A phenylalanine on one strand of the target, a DUF4440 domain-containing protein from Pseudomonadota, marked a site that also included two tryptophans, a helix and two glycine-rich loops. The binder was a helical miniprotein of 75 residues. All structures and binding changes described here were computed from modelled interfaces, and none was measured.

Target sequence: MTLQALQAAVADLNLRWDAAFNRGDAAALAALYDEQGAVLPAGGNAALGSAQIEALFAGAIDQGLHNHRIEQHAVIGDSEVATQRGRWSAQANGEGGLQTFSGHLTMVYRRQPDRSWRLITHIWN

Starting binder sequence: MEELKEEMIKLFFKVVAEMRRKGSDLDEFLIAIRFKMAFVKHMKERTDLSDEEIEELFEKYWQDAIELYRKYKSQ

At the outset, the binder met the target mainly through its second helix and the loop before it. Each variant was made from the parent sequence, meaning the best design up to that point.

Following Met37Arg, predicted binding to the target was essentially unaltered. In the binder's second helix, Met37 had only grazed target Gln63, Ala92, Asn93, Gly94 and Gln99. Arginine lay against Ala92 and hydrogen-bonded to the backbones of Gln63 and Asn93. The cost of drawing a charged group out of water may have offset these new bonds, and the mutation was not kept.

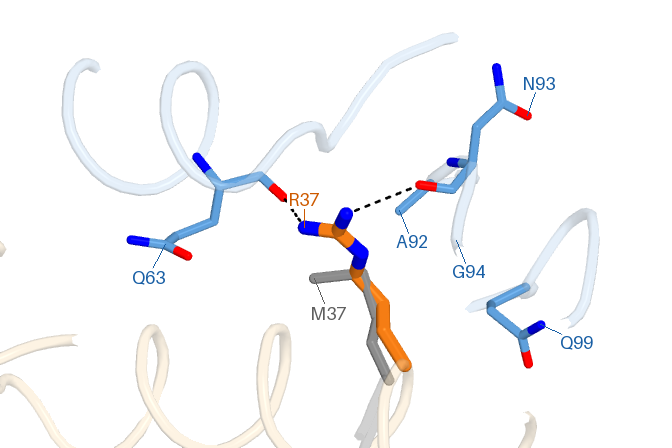
Met37Arg, with the old side chain in gray, the new one in orange, and target Gln63, Ala92, Asn93, Gly94 and Gln99 in blue. The close-ups each come from a single predicted structure, whose polar contacts are dashed; the text follows the consensus of the predictions, so the two can differ.

The Lys36Arg variant was expected to bind the target less tightly than the parent sequence. Lys36, also in the binder's second helix, had rested against target Phe101, but with arginine the binder could not be placed reliably. Since the charge was conserved, the slimmer lysine may simply have fitted better beside the ring. Lysine stayed.

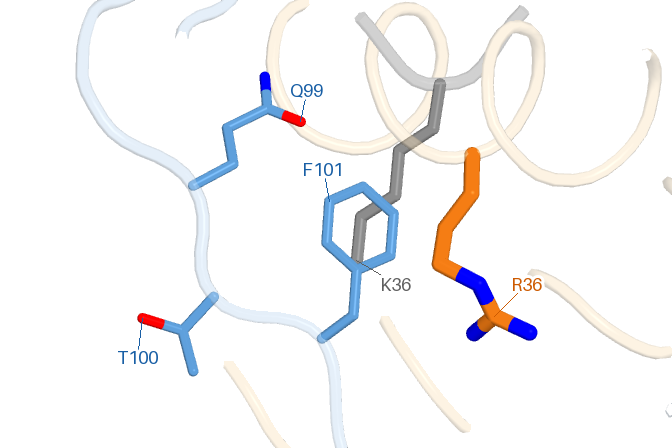
Lys36Arg beside target Gln99, Thr100 and Phe101.

Relative to the parent sequence, Phe29Met weakened the modelled association with the target. Early in the binder's second helix, Phe29 had nestled against target Pro41, Ala42 and Trp124. Methionine gave no dependable model of the complex and was dropped. Aromatic rings pack well against proline and tryptophan, and a flexible chain probably could not supply the same flat surface.

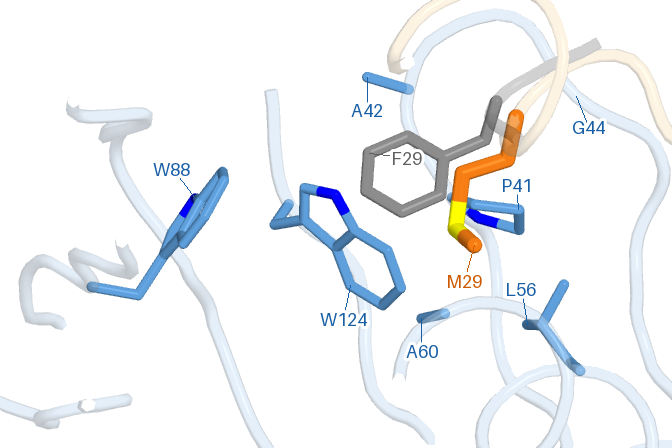
Phe29Met among target residues including Pro41, Ala42, Trp88 and Trp124.

The computed binding verdict on Phe29Leu+Arg34Ser was that it worsened. The pair removed both the binder's ring at position 29 and a second-helix arginine that had touched and hydrogen-bonded to target Gln63. The resulting binding geometry was uncertain, and the loss could not be assigned to either mutation. Neither was retained.

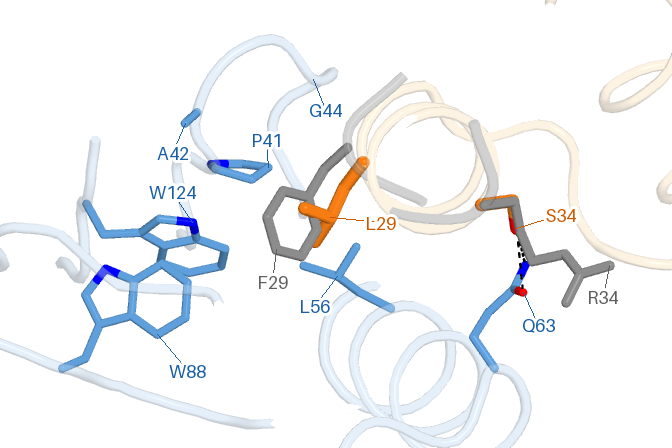
Phe29Leu+Arg34Ser with target residues including Pro41, Ala42, Gln63 and Trp124.

On this prediction, Ile33Trp made binding weaker. Binder Ile33, one helical turn beyond Phe29, had contacted target Leu65 and Phe101. No trustworthy placement emerged with tryptophan, whose large, rigid indole may have been an awkward fit between those hydrophobic side chains. The parent sequence kept isoleucine.

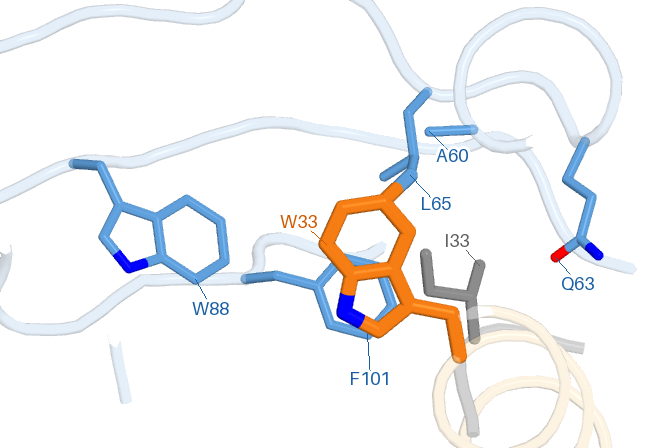
Ile33Trp near target Ala60, Gln63, Leu65, Trp88 and Phe101.

Following Phe29Leu+Arg70Tyr, predicted binding was reduced. Arg70, in the binder's third helix, had only brushed target Gly43, and the variant had no well-defined bound arrangement. The two effects could not be separated, although every variant lacking binder Phe29 had fared worse, consistent with a need for its ring against target Pro41 and Trp124. The pair was discarded.

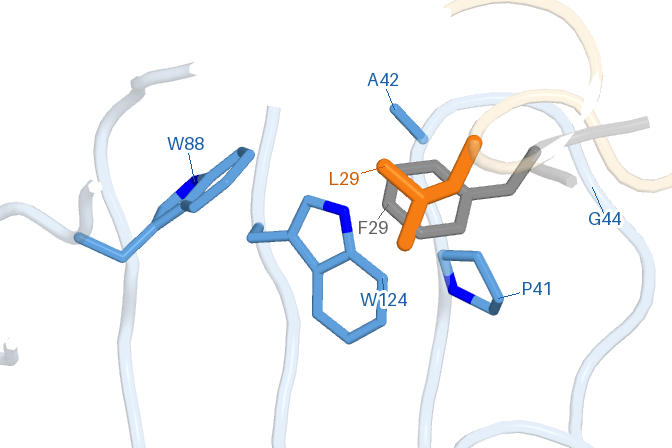
Phe29Leu with target Pro41, Ala42, Gly44, Trp88 and Trp124.

The Met37Leu variant was expected to bind the target far more tightly than the parent sequence. Where methionine had made glancing contacts, leucine packed against target Ala92, Asn93, Gly94 and Gln99. Elsewhere, binder Phe29 gained contacts with target Leu65 and Trp88, while binder Lys41 lost its contact with target Gly96. Leucine is branched and has fewer rotatable bonds than methionine, so it may have filled this patch at less cost in flexibility and seated the whole helix better. Given the neutral result with arginine, snug nonpolar packing seemed more valuable here than added hydrogen bonds. This variant became the parent sequence.

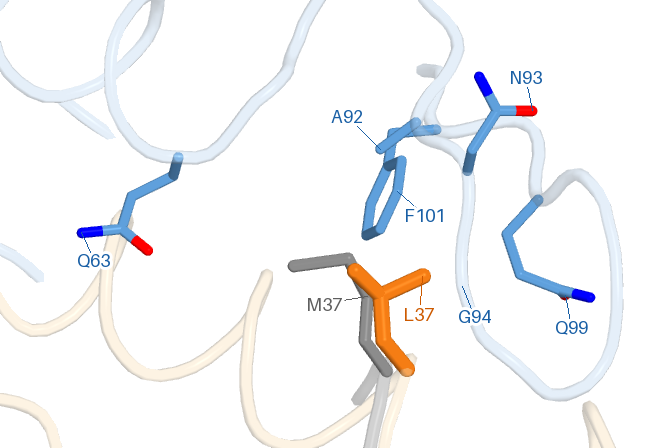
Met37Leu with target Gln63, Ala92, Asn93, Gly94, Gln99 and Phe101.

Relative to the new parent sequence, Lys41Val weakened the predicted association. Lys41, a turn further along the binder's second helix, had formed a salt bridge with Glu95 in a target loop. Valine still touched the glutamate but could not pair with its charge, which probably accounted for the decline. Lysine was retained.

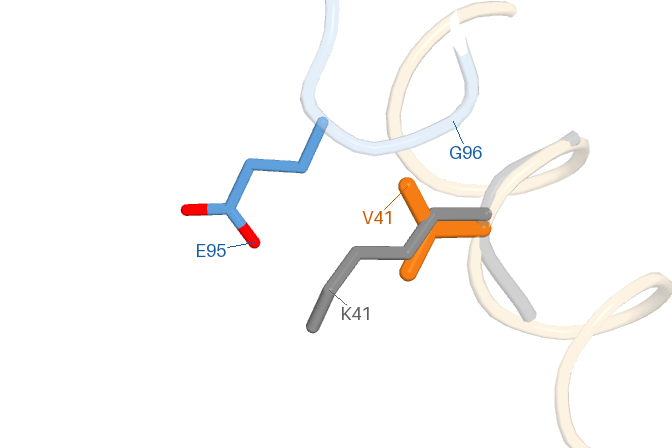
Lys41Val beside target Glu95 and Gly96.

The computed verdict on Arg34Glu+Arg70Thr was much worse binding. In this parent sequence, binder Arg34 and Arg70 hydrogen-bonded to the target backbone at Gln63 and Gly43, respectively. Glutamate kept only the packing against Gln63, and threonine made no lasting target contact. Backbone carbonyls need a hydrogen-bond donor, which glutamate lacks, and threonine was probably too short to reach. Either loss could have contributed, and the pair was rejected.

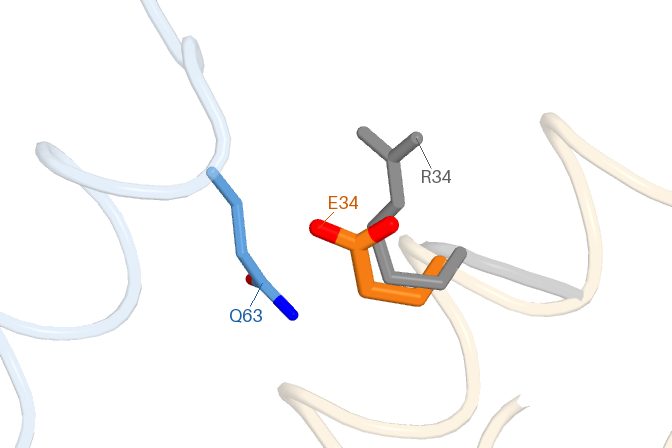
Arg34Glu next to target Gln63.

On this prediction, Arg34Met made binding weaker. Methionine still leaned on target Gln63, and binder Leu30 gained contact with target Leu56, but the hydrogen bond to the Gln63 backbone disappeared. This single mutation suggested that arginine's polar tip mattered in addition to its long stem. It was not carried forward.

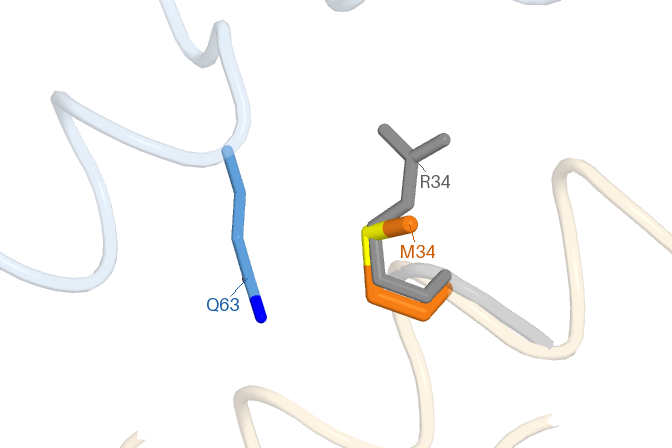
Arg34Met alongside target Gln63.

Following Arg34Asn, modelled binding was greatly reduced. Asparagine formed a hydrogen bond with target Gln63, but reproduced neither arginine's bond to the backbone nor its packing. Together with the milder loss for methionine, this implied that the position needed both reach and a donor able to meet the backbone. Arginine remained in place.

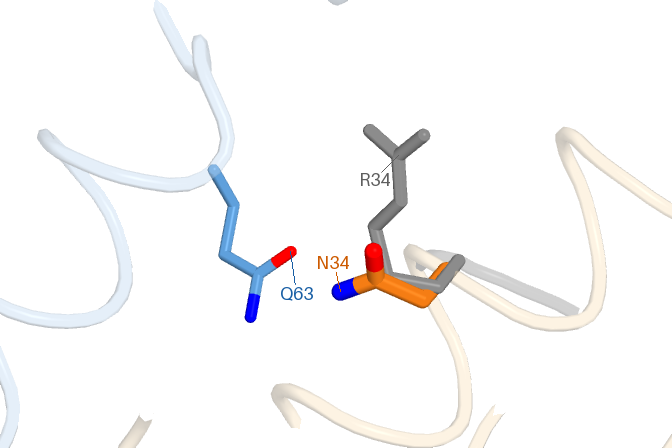
Arg34Asn with target Gln63.

The Asp25Thr variant was predicted to bind less tightly than the parent sequence. In the loop before the binder's second helix, Asp25 had skimmed target Ala55 and Leu56, and threonine made similarly faint contact with Ala55 and Gly59. The backbone of binder Leu30 gained a hydrogen bond to target Gln63, while binder Phe29 lost contact with target Leu65. These shifts did not clearly explain the result, and the mutation was dropped.

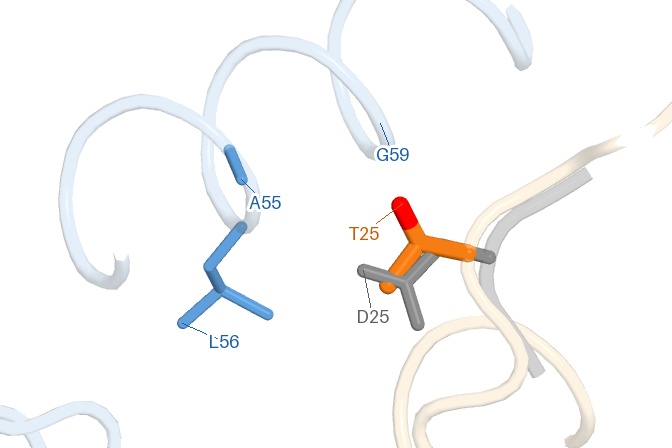
Asp25Thr near target Ala55, Leu56 and Gly59.

Relative to the parent sequence, Asp25Asn+Asp27Asn strengthened the computed association with the target. Binder Asn25 hydrogen-bonded to the backbone of target Ala55. In the same binder loop, Asn27 stayed against target Leu56 and bonded to the backbone of target Asn45, a link that aspartate had made in the starting design but not after Met37Leu. Binder Leu30 gained packing with target Leu56 and a bond from its backbone to target Gln63, while binder Phe29 lost contact with target Leu65. Asparagine is close to aspartate in size, but it is neutral and can donate hydrogen bonds, which plausibly suited the exposed target backbone. Neither mutation was tested alone, and both entered the parent sequence.

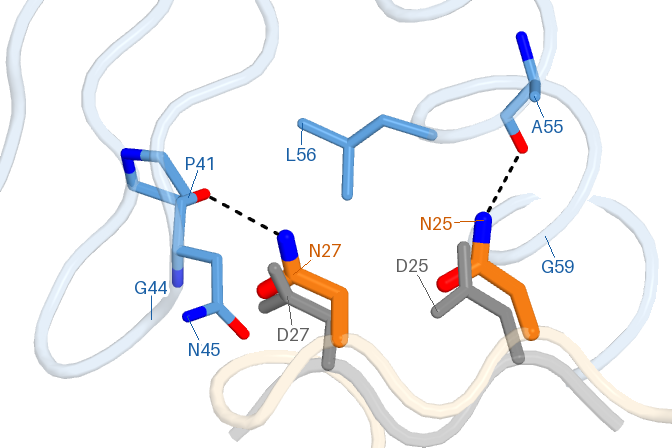
Asp25Asn+Asp27Asn with target residues including Asn45, Ala55 and Leu56.

The predicted binding verdict on Lys73Leu was roughly steady. Neither lysine nor leucine at this position, near the end of the binder's third helix, made sustained contact with the target. Exchanging a charge for a hydrophobic group apparently offered the interface nothing, so the parent sequence stood.

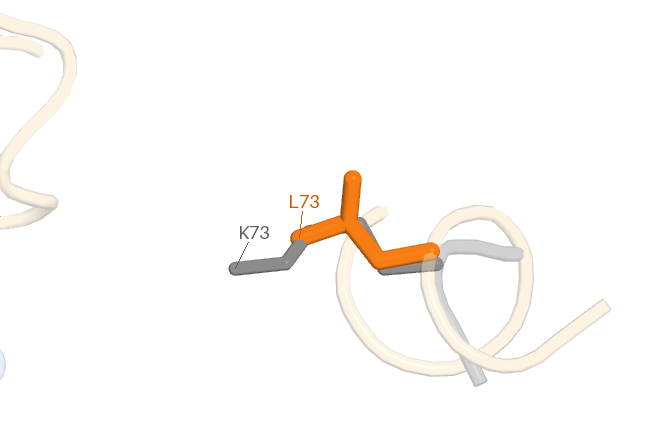
Lys73Leu, with no target residue close enough to be drawn.

On this prediction, Ile33Trp+Lys41His made binding far weaker. Tryptophan still contacted target Leu65 and Phe101, while histidine touched target Glu95 with a hydrogen bond in place of the salt bridge. Binder Phe29 lost contact with target Trp88, and binder Arg34 and Lys44 lost their bonds to the target backbone at Gln63 and Gly96. Losses spread along the helix suggested that it had been nudged out of position. Both the added bulk and the missing charge echoed earlier setbacks, but their shares were unknown, and neither mutation was kept.

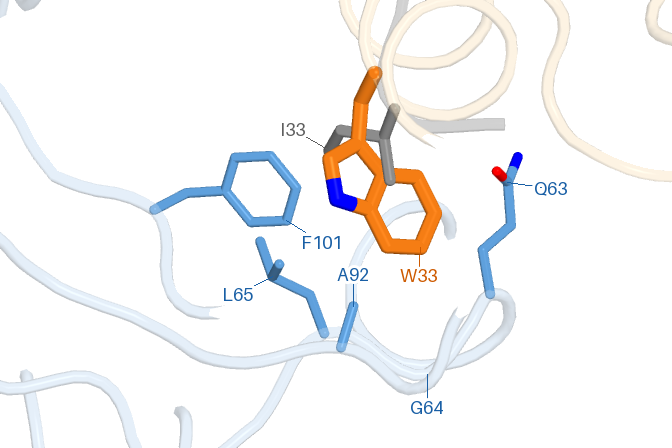
Ile33Trp among target Gln63, Gly64, Leu65, Ala92 and Phe101.

Following Lys14Glu+Arg46Tyr, computed binding was about the same. Position 14 in the binder's first helix and position 46 in its second had no persistent target contact before or after. The drop in positive charge seemed to matter little at these sites, and the pair was not adopted.

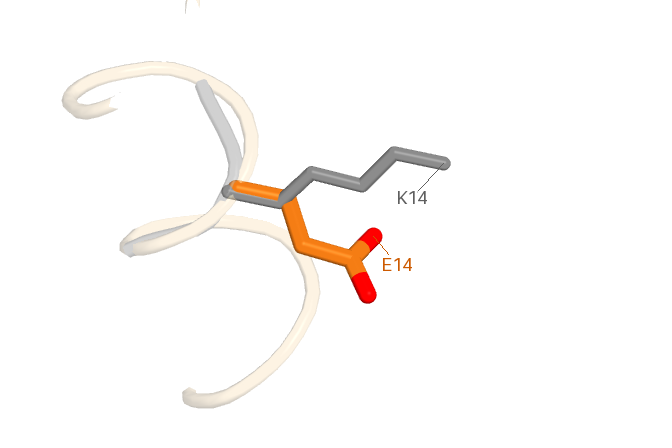
Lys14Glu, with no target residue near enough to appear.

The Asn27Pro+Leu30Phe variant was expected to bind less tightly than the parent sequence. Proline, which cannot donate a hydrogen bond, lost the link to target Asn45 and only grazed its surroundings. Phenylalanine covered the same target residues as leucine, namely Leu56, Gly59, Ala60 and Gln63, but its backbone no longer bonded to Gln63. New backbone bonds joined binder Glu28 and Phe29 to target Gly43 and Ala42. However, binder Asn25 and Arg70 lost their bonds to the target, and Phe29 left target Pro41. The loop appeared to have settled less favorably, through either mutation or both, and the variant was set aside.

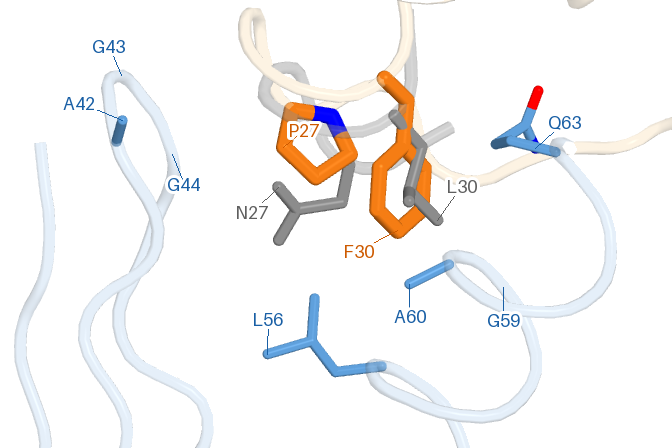
Asn27Pro+Leu30Phe with target residues including Ala42, Gly43, Leu56 and Gln63.

Relative to the parent sequence, Arg46Asn+Tyr72Glu did not appreciably alter the modelled association. These positions, in the binder's second and third helices, made no stable target contact with either the old or the new side chains, which probably explained their tolerance. The parent sequence was unchanged.

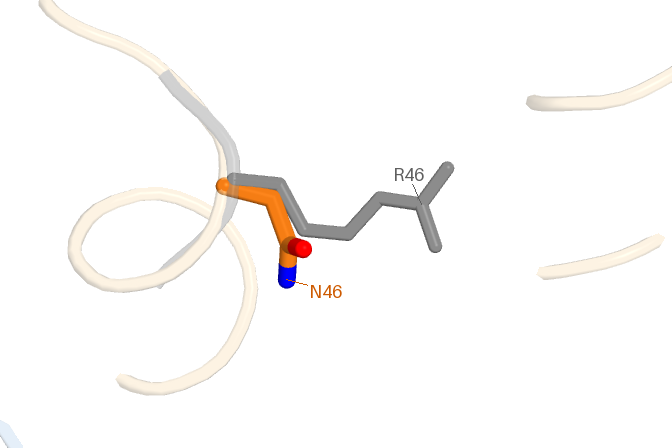
Arg46Asn, with no target residue within drawing range.

The computed verdict on His42Tyr was that binding held about steady. Although it directly followed the salt-bridging Lys41 in the binder's second helix, neither histidine nor tyrosine engaged the target consistently. Consecutive helical residues point about 100 degrees apart, so this one likely faced away from the site. The mutation was not taken up.

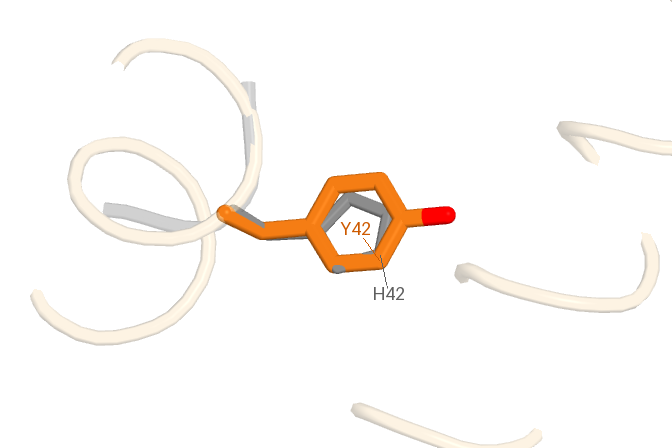
His42Tyr, with no target residue close enough to show.

The best design overall was Asp25Asn+Asp27Asn+Met37Leu. It was predicted to bind far better than the starting design, and its interface was modelled with confidence.

Final binder sequence: MEELKEEMIKLFFKVVAEMRRKGSNLNEFLIAIRFKLAFVKHMKERTDLSDEEIEELFEKYWQDAIELYRKYKSQ

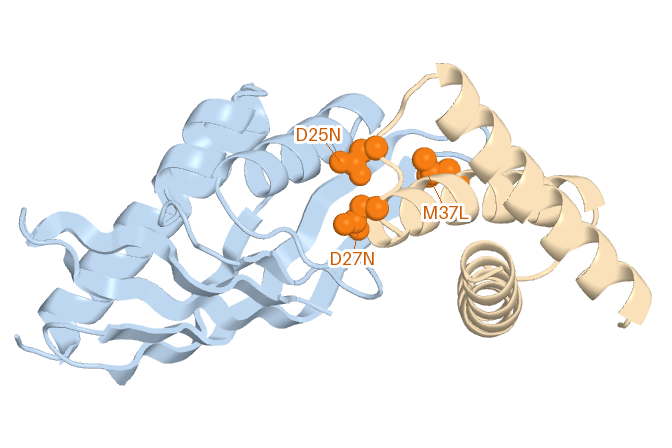
The whole final complex, with the target in pale blue, the binder in pale orange and the side chains that differ from the start as orange spheres.

Taken together, the predictions favored a binder helix with a closely fitted hydrophobic face. It carried an aromatic Phe29 against target Pro41, Ala42, Trp88 and Trp124, Leu30 against the target helix, a compact Ile33 against target Leu65 and Phe101, and a branched Leu37 against target Ala92, Gln99 and Phe101. Binder Lys36 also lay against target Phe101, and the untested Val40 against target Gln99.

Around that face, the predictions favored hydrogen-bond donors able to reach the target backbone: the neutral binder pair Asn25 and Asn27 for Ala55 and Asn45, and the long Arg34 for Gln63. Binder Lys44 and Arg70 made similar bonds to target Gly96 and Gly43, though their contributions were not isolated, and a positive Lys41 suited target Glu95. The modelled outcomes argued against removing the ring at binder position 29, placing tryptophan at 33 or arginine at 36, shortening 34, neutralizing 41, using threonine at 25, or combining proline at 27 with phenylalanine at 30. The mutations tried away from the interface, at 14, 42, 46, 72 and 73, left predicted binding about where it was.